Student: A histidine sits on a helix at the binding site of this target, a bacterial GNAT family acetyltransferase. I have a 91-residue minibinder to go with it.

The target is: MQLHYQTLAYDALSRDQLYAILRLRAAVFVVEQNCPYQDLDDKDQASHHVLGLTEEGRLAAYTRLVPKGVSYPEYASIGRVITAPFARGKGVGRPLMTTSIAALFDLWGKQAIKISAQAHLQDFYGSVGFEGVGDIYDEDGIPHRAMVFY

The starting binder is: SQNLSPEEREARRRELERKLMRVLANMRRMLRAARQSAESGQPLASAMRAEGVRLAPVQQQDGITPEQEFALMMRSAVELAQQLRAQLAAL

Folding the sequences together gives this model.
Amino acid sequence: MQLHYQTLAYDALSRDQLYAILRLRAAVFVVEQNCPYQDLDDKDQASHHVLGLTEEGRLAAYTRLVPKGVSYPEYASIGRVITAPFARGKGVGRPLMTTSIAALFDLWGKQAIKISAQAHLQDFYGSVGFEGVGDIYDEDGIPHRAMVFY
Amino acid sequence: SQNLSPEEREARRRELERKLMRVLANMRRMLRAARQSAESGQPLASAMRAEGVRLAPVQQQDGITPEQEFALMMRSAVELAQQLRAQLAAL
């Protein structure tokens, strides 16, 4: 599946774009995962939003590019990594991540990127250049590991 | 730890115990889902969802089966449980 990507600052999002992003995040993080999760963490305003769109304009993939100092004192970050249910299993994941890394570098220059990954997805993030650092840790009952793109 | 008051040590113990219990509970849900899938023929991914196995908001990997994903998740959970037990024993 091929997607058209846009990267937009929070203030550049239309109301409809913001609603579509938040609807997708709620559908995945709260509804699909059956988890009472406060997804609105006040970081969206300082962030850029990567939207992967179908030819018809449907939101199929998303990440949030978080500037250095917001999630981590010394790192920029990529979070809220989502492939919409209808787009899963169609080769979207790696292009979403490589596009997001490139967009982050275009915005803020080449630099280290840190994420908190579910530990069972380390090979996926490794395939796009992230390396695990430190020990596995608990996050809401799910094993995680910090990973860094250098 | 050598630098914790008795009250701080007990708070740390309770925190680690809560984390360990959450990890073990998720592992039990995964094992129930695997049993249900095997007995009923229900797809493993569907059984995991029905048991409330929490999956992080991360896109699905292409090219691995639900059984391979299950094995990776279980391996990670075992590793974390072992780390938490070691931390509890060191208090």

Tutor: That histidine is the target's H120. Every structure and change in binding here is computed, not measured. Each candidate is compared with the reference, the best design so far.

Student: Would L80->A make the binder better?

Tutor: Probably not; it looks worse. L80, on the binder's fourth helix, lies against the target's I136, Y137, D138 and P143. Alanine reaches only P143, suggesting that this patch needs a larger nonpolar group.

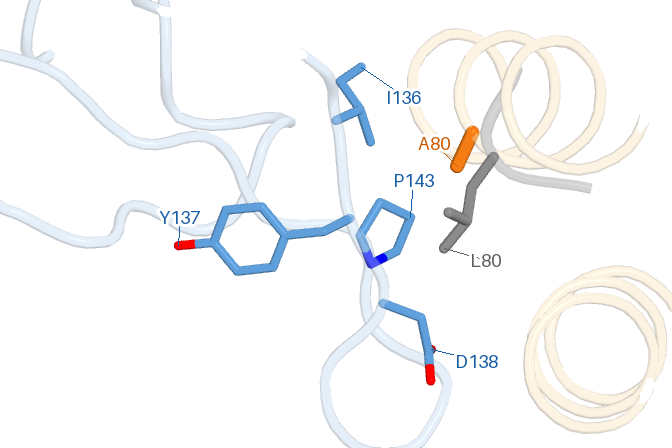
L80->A near target I136, Y137, D138 and P143, with the old side chain gray, the new one orange and target residues blue. Each close-up shows one of several predicted models, with close polar atoms joined by dashes; the text goes by what most predictions agree on, which may be fewer bonds.

Student: Would you expect L55->F, in the binder's loop, to help it engage the target?

Tutor: No, predicted engagement seems unaffected. L55 makes a backbone hydrogen bond to target Q33. Phenylalanine only grazes Q33, Q118 and I142, apparently finding no pocket.

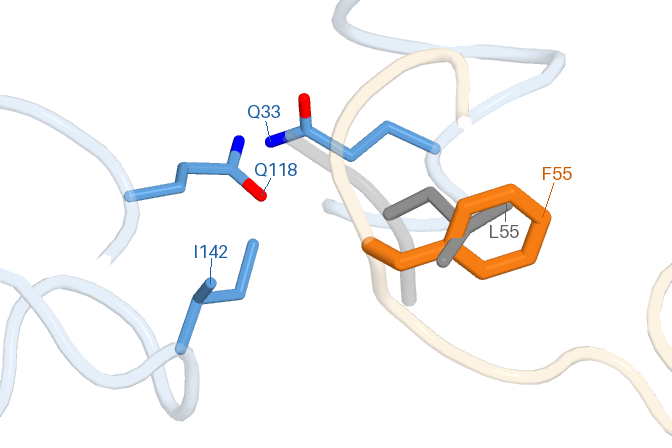
L55->F near target Q33, Q118 and I142.

Student: Is R22->K with Q59->G harmful or helpful?

Tutor: Neither, the prediction suggests. On the first helix, lysine trades arginine's salt bridge with target D138 for one with D140. On the third, Q59 has no steady contact to lose, and glycine just brushes target R88.

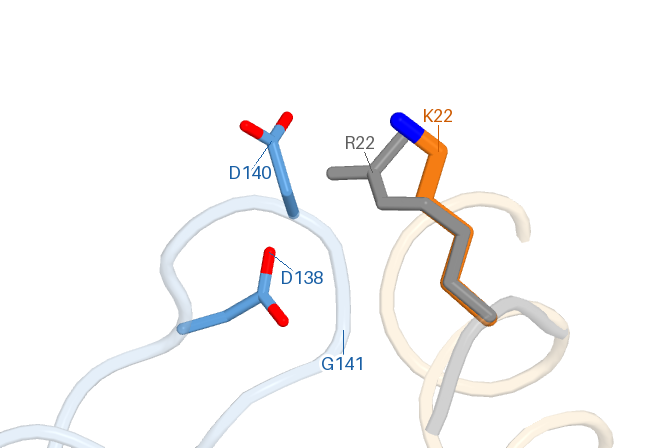
R22->K near target D138, D140 and G141.

Student: Good or bad for binding: E79->D?

Tutor: Neither, as modelled. The shorter acid on the fourth helix loses its touch on target I136, so that contact probably contributes little.

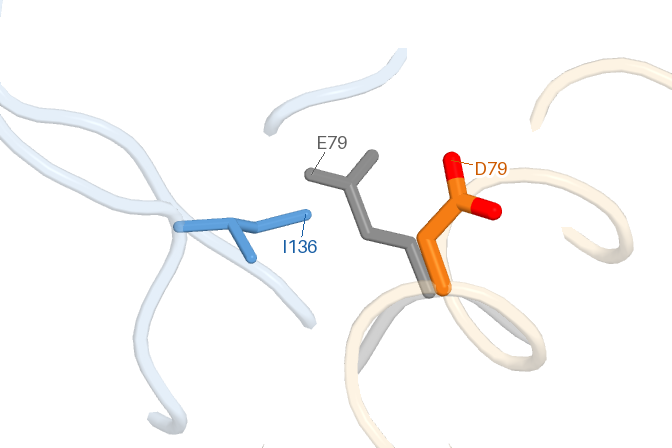
E79->D near target I136.

Student: After A56->N, does binding go down?

Tutor: No, it is predicted to stay level. This loop position exchanges contact with target Q118 for L121. Elsewhere, binder E69 gains a hydrogen bond to H120 while binder D62 leaves target G89. The starting design remains the reference.

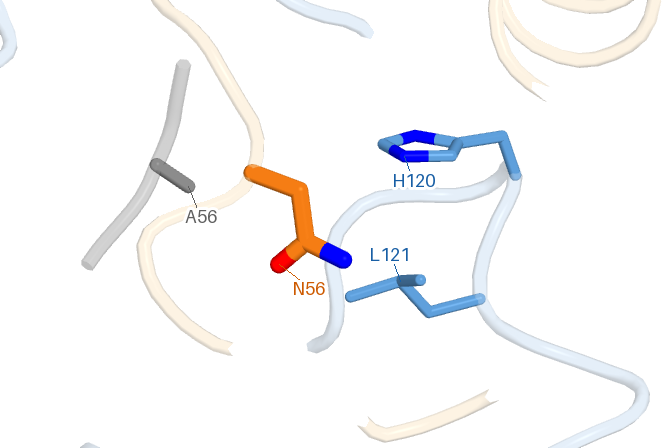
A56->N near target H120 and L121, with the old binder laid onto the new pose.

Student: Would Q83->F make the binder better?

Tutor: Probably, yes. Q83, on the fourth helix, touches target I136 and hydrogen-bonds to its backbone. Phenylalanine gives up that bond but rests against both D135 and I136, and binder S76 gains a hydrogen bond to H120's backbone. Covering the nonpolar isoleucine plausibly outweighs the lost bond. F83 joins the reference.

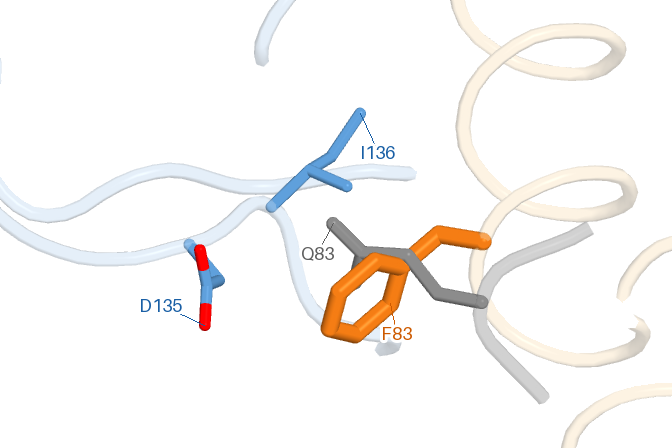
Q83->F near target D135 and I136.

Student: Would you expect Q59->L with Q61->S to help engagement?

Tutor: Yes, it should help. Q59 only skims target T83, whereas leucine settles against the hydrophobic L121 and F124. Position 61 leaves F124, and its serine hydrogen-bonds to T83 and pairs backbone to backbone with target K90 and G91. Binder V58 also reaches F124. The third helix seems to reseat with its polar and nonpolar groups better matched, though neither edit can be credited alone. Both are carried forward.

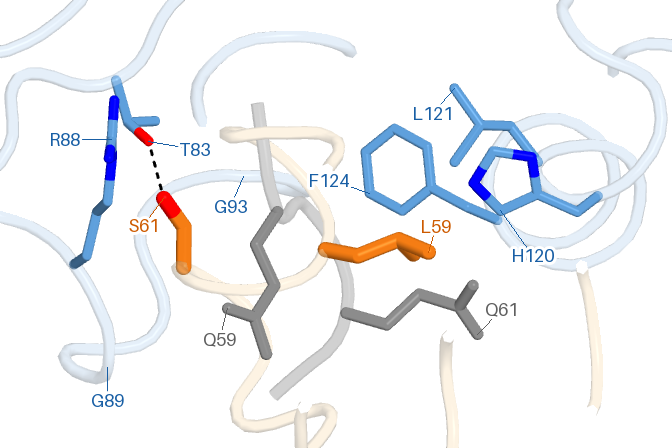
Q59->L and Q61->S near target T83, L121 and F124, with the old binder laid onto the new pose.

Student: Is K19->F with A56->P harmful or helpful?

Tutor: Harmful, by the prediction. On the first helix, phenylalanine still touches target D138 but offers that acid no positive charge. Proline shifts position 56 from target L121 to Q118 and H120, and may constrain the loop. Either could be responsible.

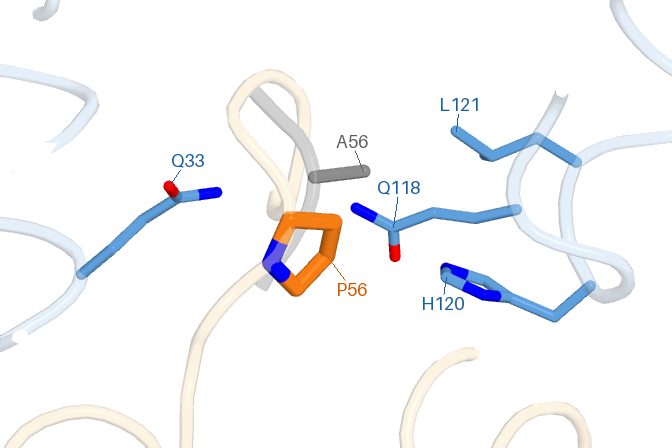
A56->P near target Q33, Q118, H120 and L121.

Student: Good or bad for binding: D62->Y with A77->G?

Tutor: Bad, as computed. In the reference, D62 on the third helix touches target F124 and forms a salt bridge with R94. Tyrosine keeps only F124. Position 77 hardly meets target P143 either way, but glycine may loosen the fourth helix, so the lost bridge isn't the only suspect.

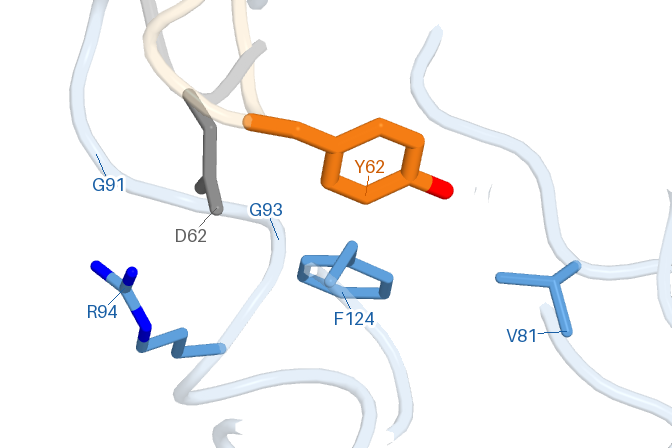
D62->Y near target G93, R94 and F124.

Student: Does binding go down after R22->K alone?

Tutor: No, it is expected to stay level. The salt bridge again moves from target D138 to D140, so either positive side chain seems to suit this acidic stretch. The reference keeps arginine.

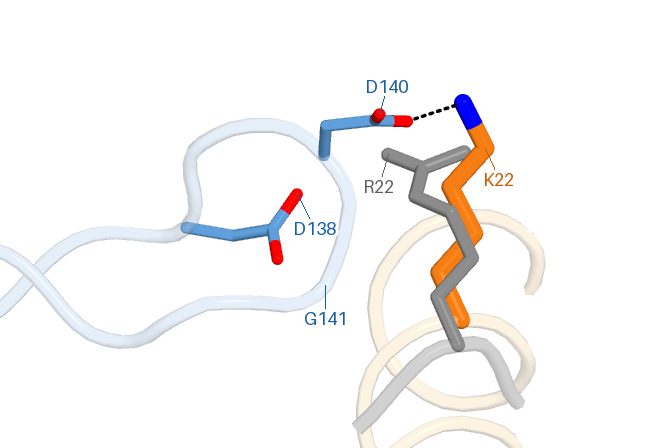
R22->K near target D138, D140 and G141.

Student: Would K19->R with L59->Q make the binder better?

Tutor: Probably not; it looks worse. Arginine adds a salt bridge with target D138, but glutamine abandons L121 and F124 for contacts with T83, R88 and G89. Losing the hydrophobic packing is a plausible cause, though the pair doesn't isolate it.

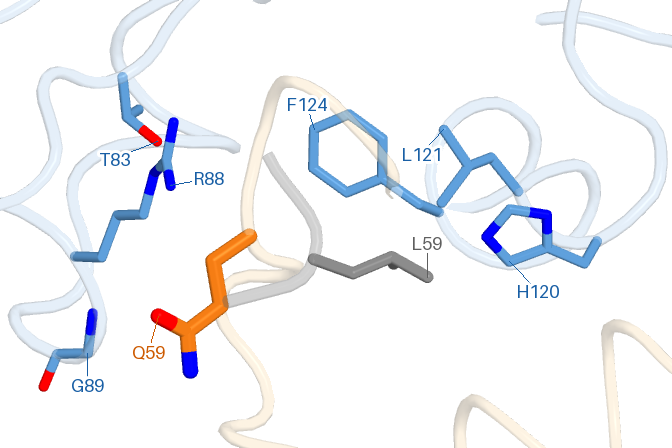
L59->Q near target T83, R88, G89, L121 and F124.

Student: Would you expect E69->N to help engagement?

Tutor: No, it should hinder it. E69, on the fourth helix, lies against target H120 and hydrogen-bonds to it. The shorter, neutral asparagine scarcely reaches the histidine, and binder V23 loses contact with target G141.

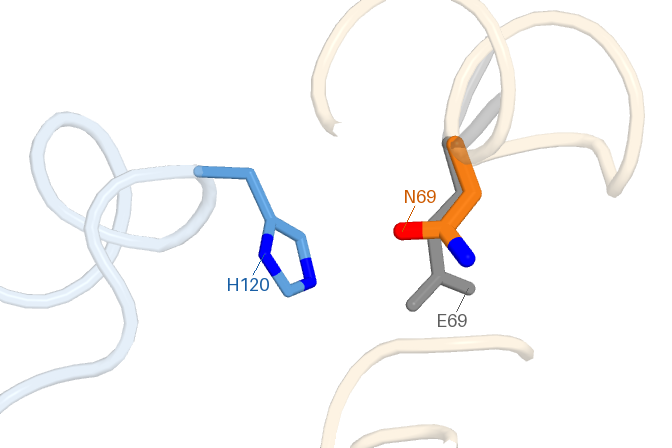
E69->N near target H120.

Student: Is E69->D harmful or helpful?

Tutor: Very harmful, the prediction says. Aspartate keeps the charge but has the same losses at target H120 and G141, so glutamate's reach appears essential. The contacts don't explain why it fares worse than asparagine.

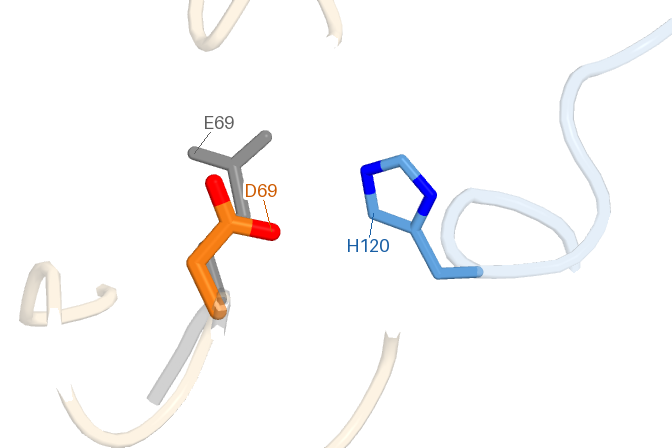
E69->D near target H120.

Student: Good or bad for binding: R22->T with S61->L?

Tutor: Bad, as modelled. Threonine loses the target's D138 and D140. Leucine swaps serine's hydrogen bonds with T83, K90 and G91 for packing on L121 and F124, while binder A56 and V58 lose their contacts with that pair. It may merely displace its neighbours, but the lost salt bridge could matter too.

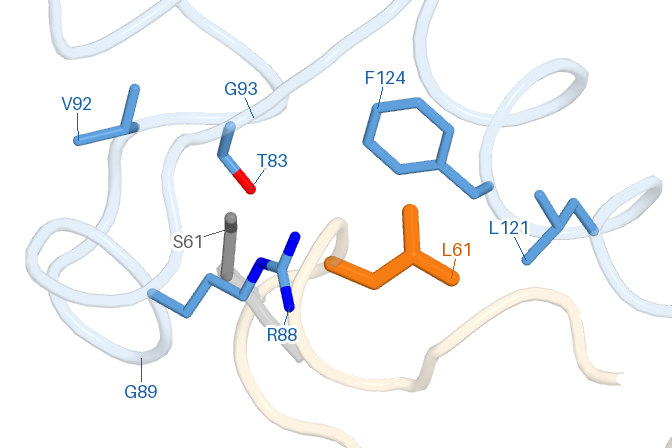
S61->L near target T83, L121 and F124.

Student: After P57->K with E69->F, does binding go down?

Tutor: Yes, it is predicted to fall sharply. P57, on the third helix, touches target V28 and R88 and makes a backbone hydrogen bond to T83. Lysine moves to F29, Q33 and Q118. Phenylalanine still lies against H120 but cannot supply glutamate's hydrogen bond. Both changes could contribute.

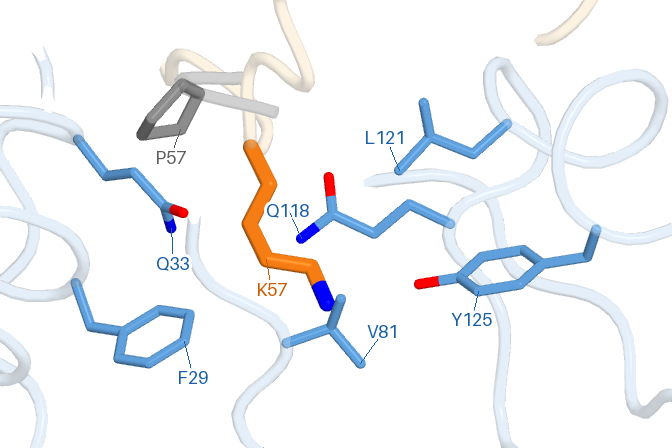
P57->K near target F29, Q33 and Q118, with the old binder laid onto the new pose.

Student: Would D62->E make the binder better?

Tutor: Probably, yes. Glutamate gives up aspartate's salt bridge with target R94, but hydrogen-bonds to the backbone of G93 and R94 and still touches F124. The extra carbon likely brings the carboxylate to the start of that target helix, where free backbone NH groups welcome a negative charge. This becomes the reference.

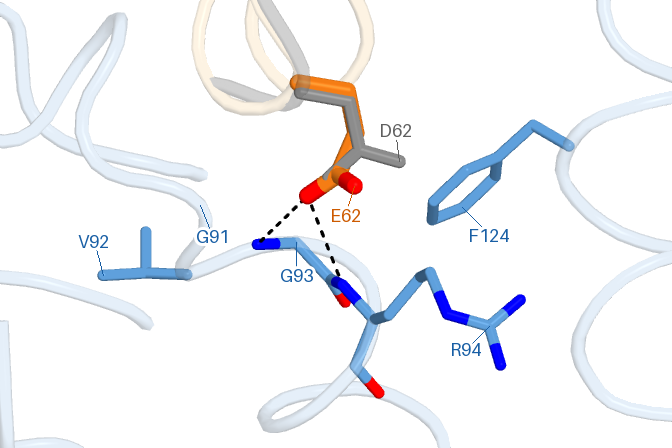
D62->E near target G93, R94 and F124.

Student: Which design is best overall?

Tutor: The one carrying Q59->L, Q61->S, D62->E and Q83->F. It is predicted to bind far better than the start, with a confidently modelled interface.

Its sequence is: SQNLSPEEREARRRELERKLMRVLANMRRMLRAARQSAESGQPLASAMRAEGVRLAPVLQSEGITPEQEFALMMRSAVELAQFLRAQLAAL

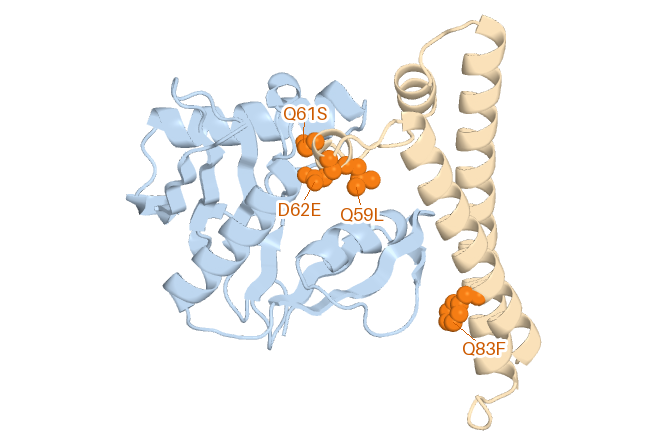
The final complex, with the target pale blue, the binder pale orange and side chains that differ from the start as orange spheres.

Student: What does this target want from a binder?

Tutor: The predictions favor glutamate at binder position 69, long enough to hydrogen-bond to target H120, and another at 62 for the backbone of G93 and R94. They favor substantial nonpolar side chains at 80 and 83, over the target's I136 region. Leucine at 59 against L121 and F124 is favored together with serine at 61 by T83, K90 and G91. Either arginine or lysine suits position 22, facing D138 and D140, while 55 and 79 tolerate the edits tried.

They argue against shortening 69 or 80. With less certainty, since these edits come in pairs, they also disfavor replacing P57, putting glutamine back at 59, adding bulk at 61 or removing the charge at 22 or 62.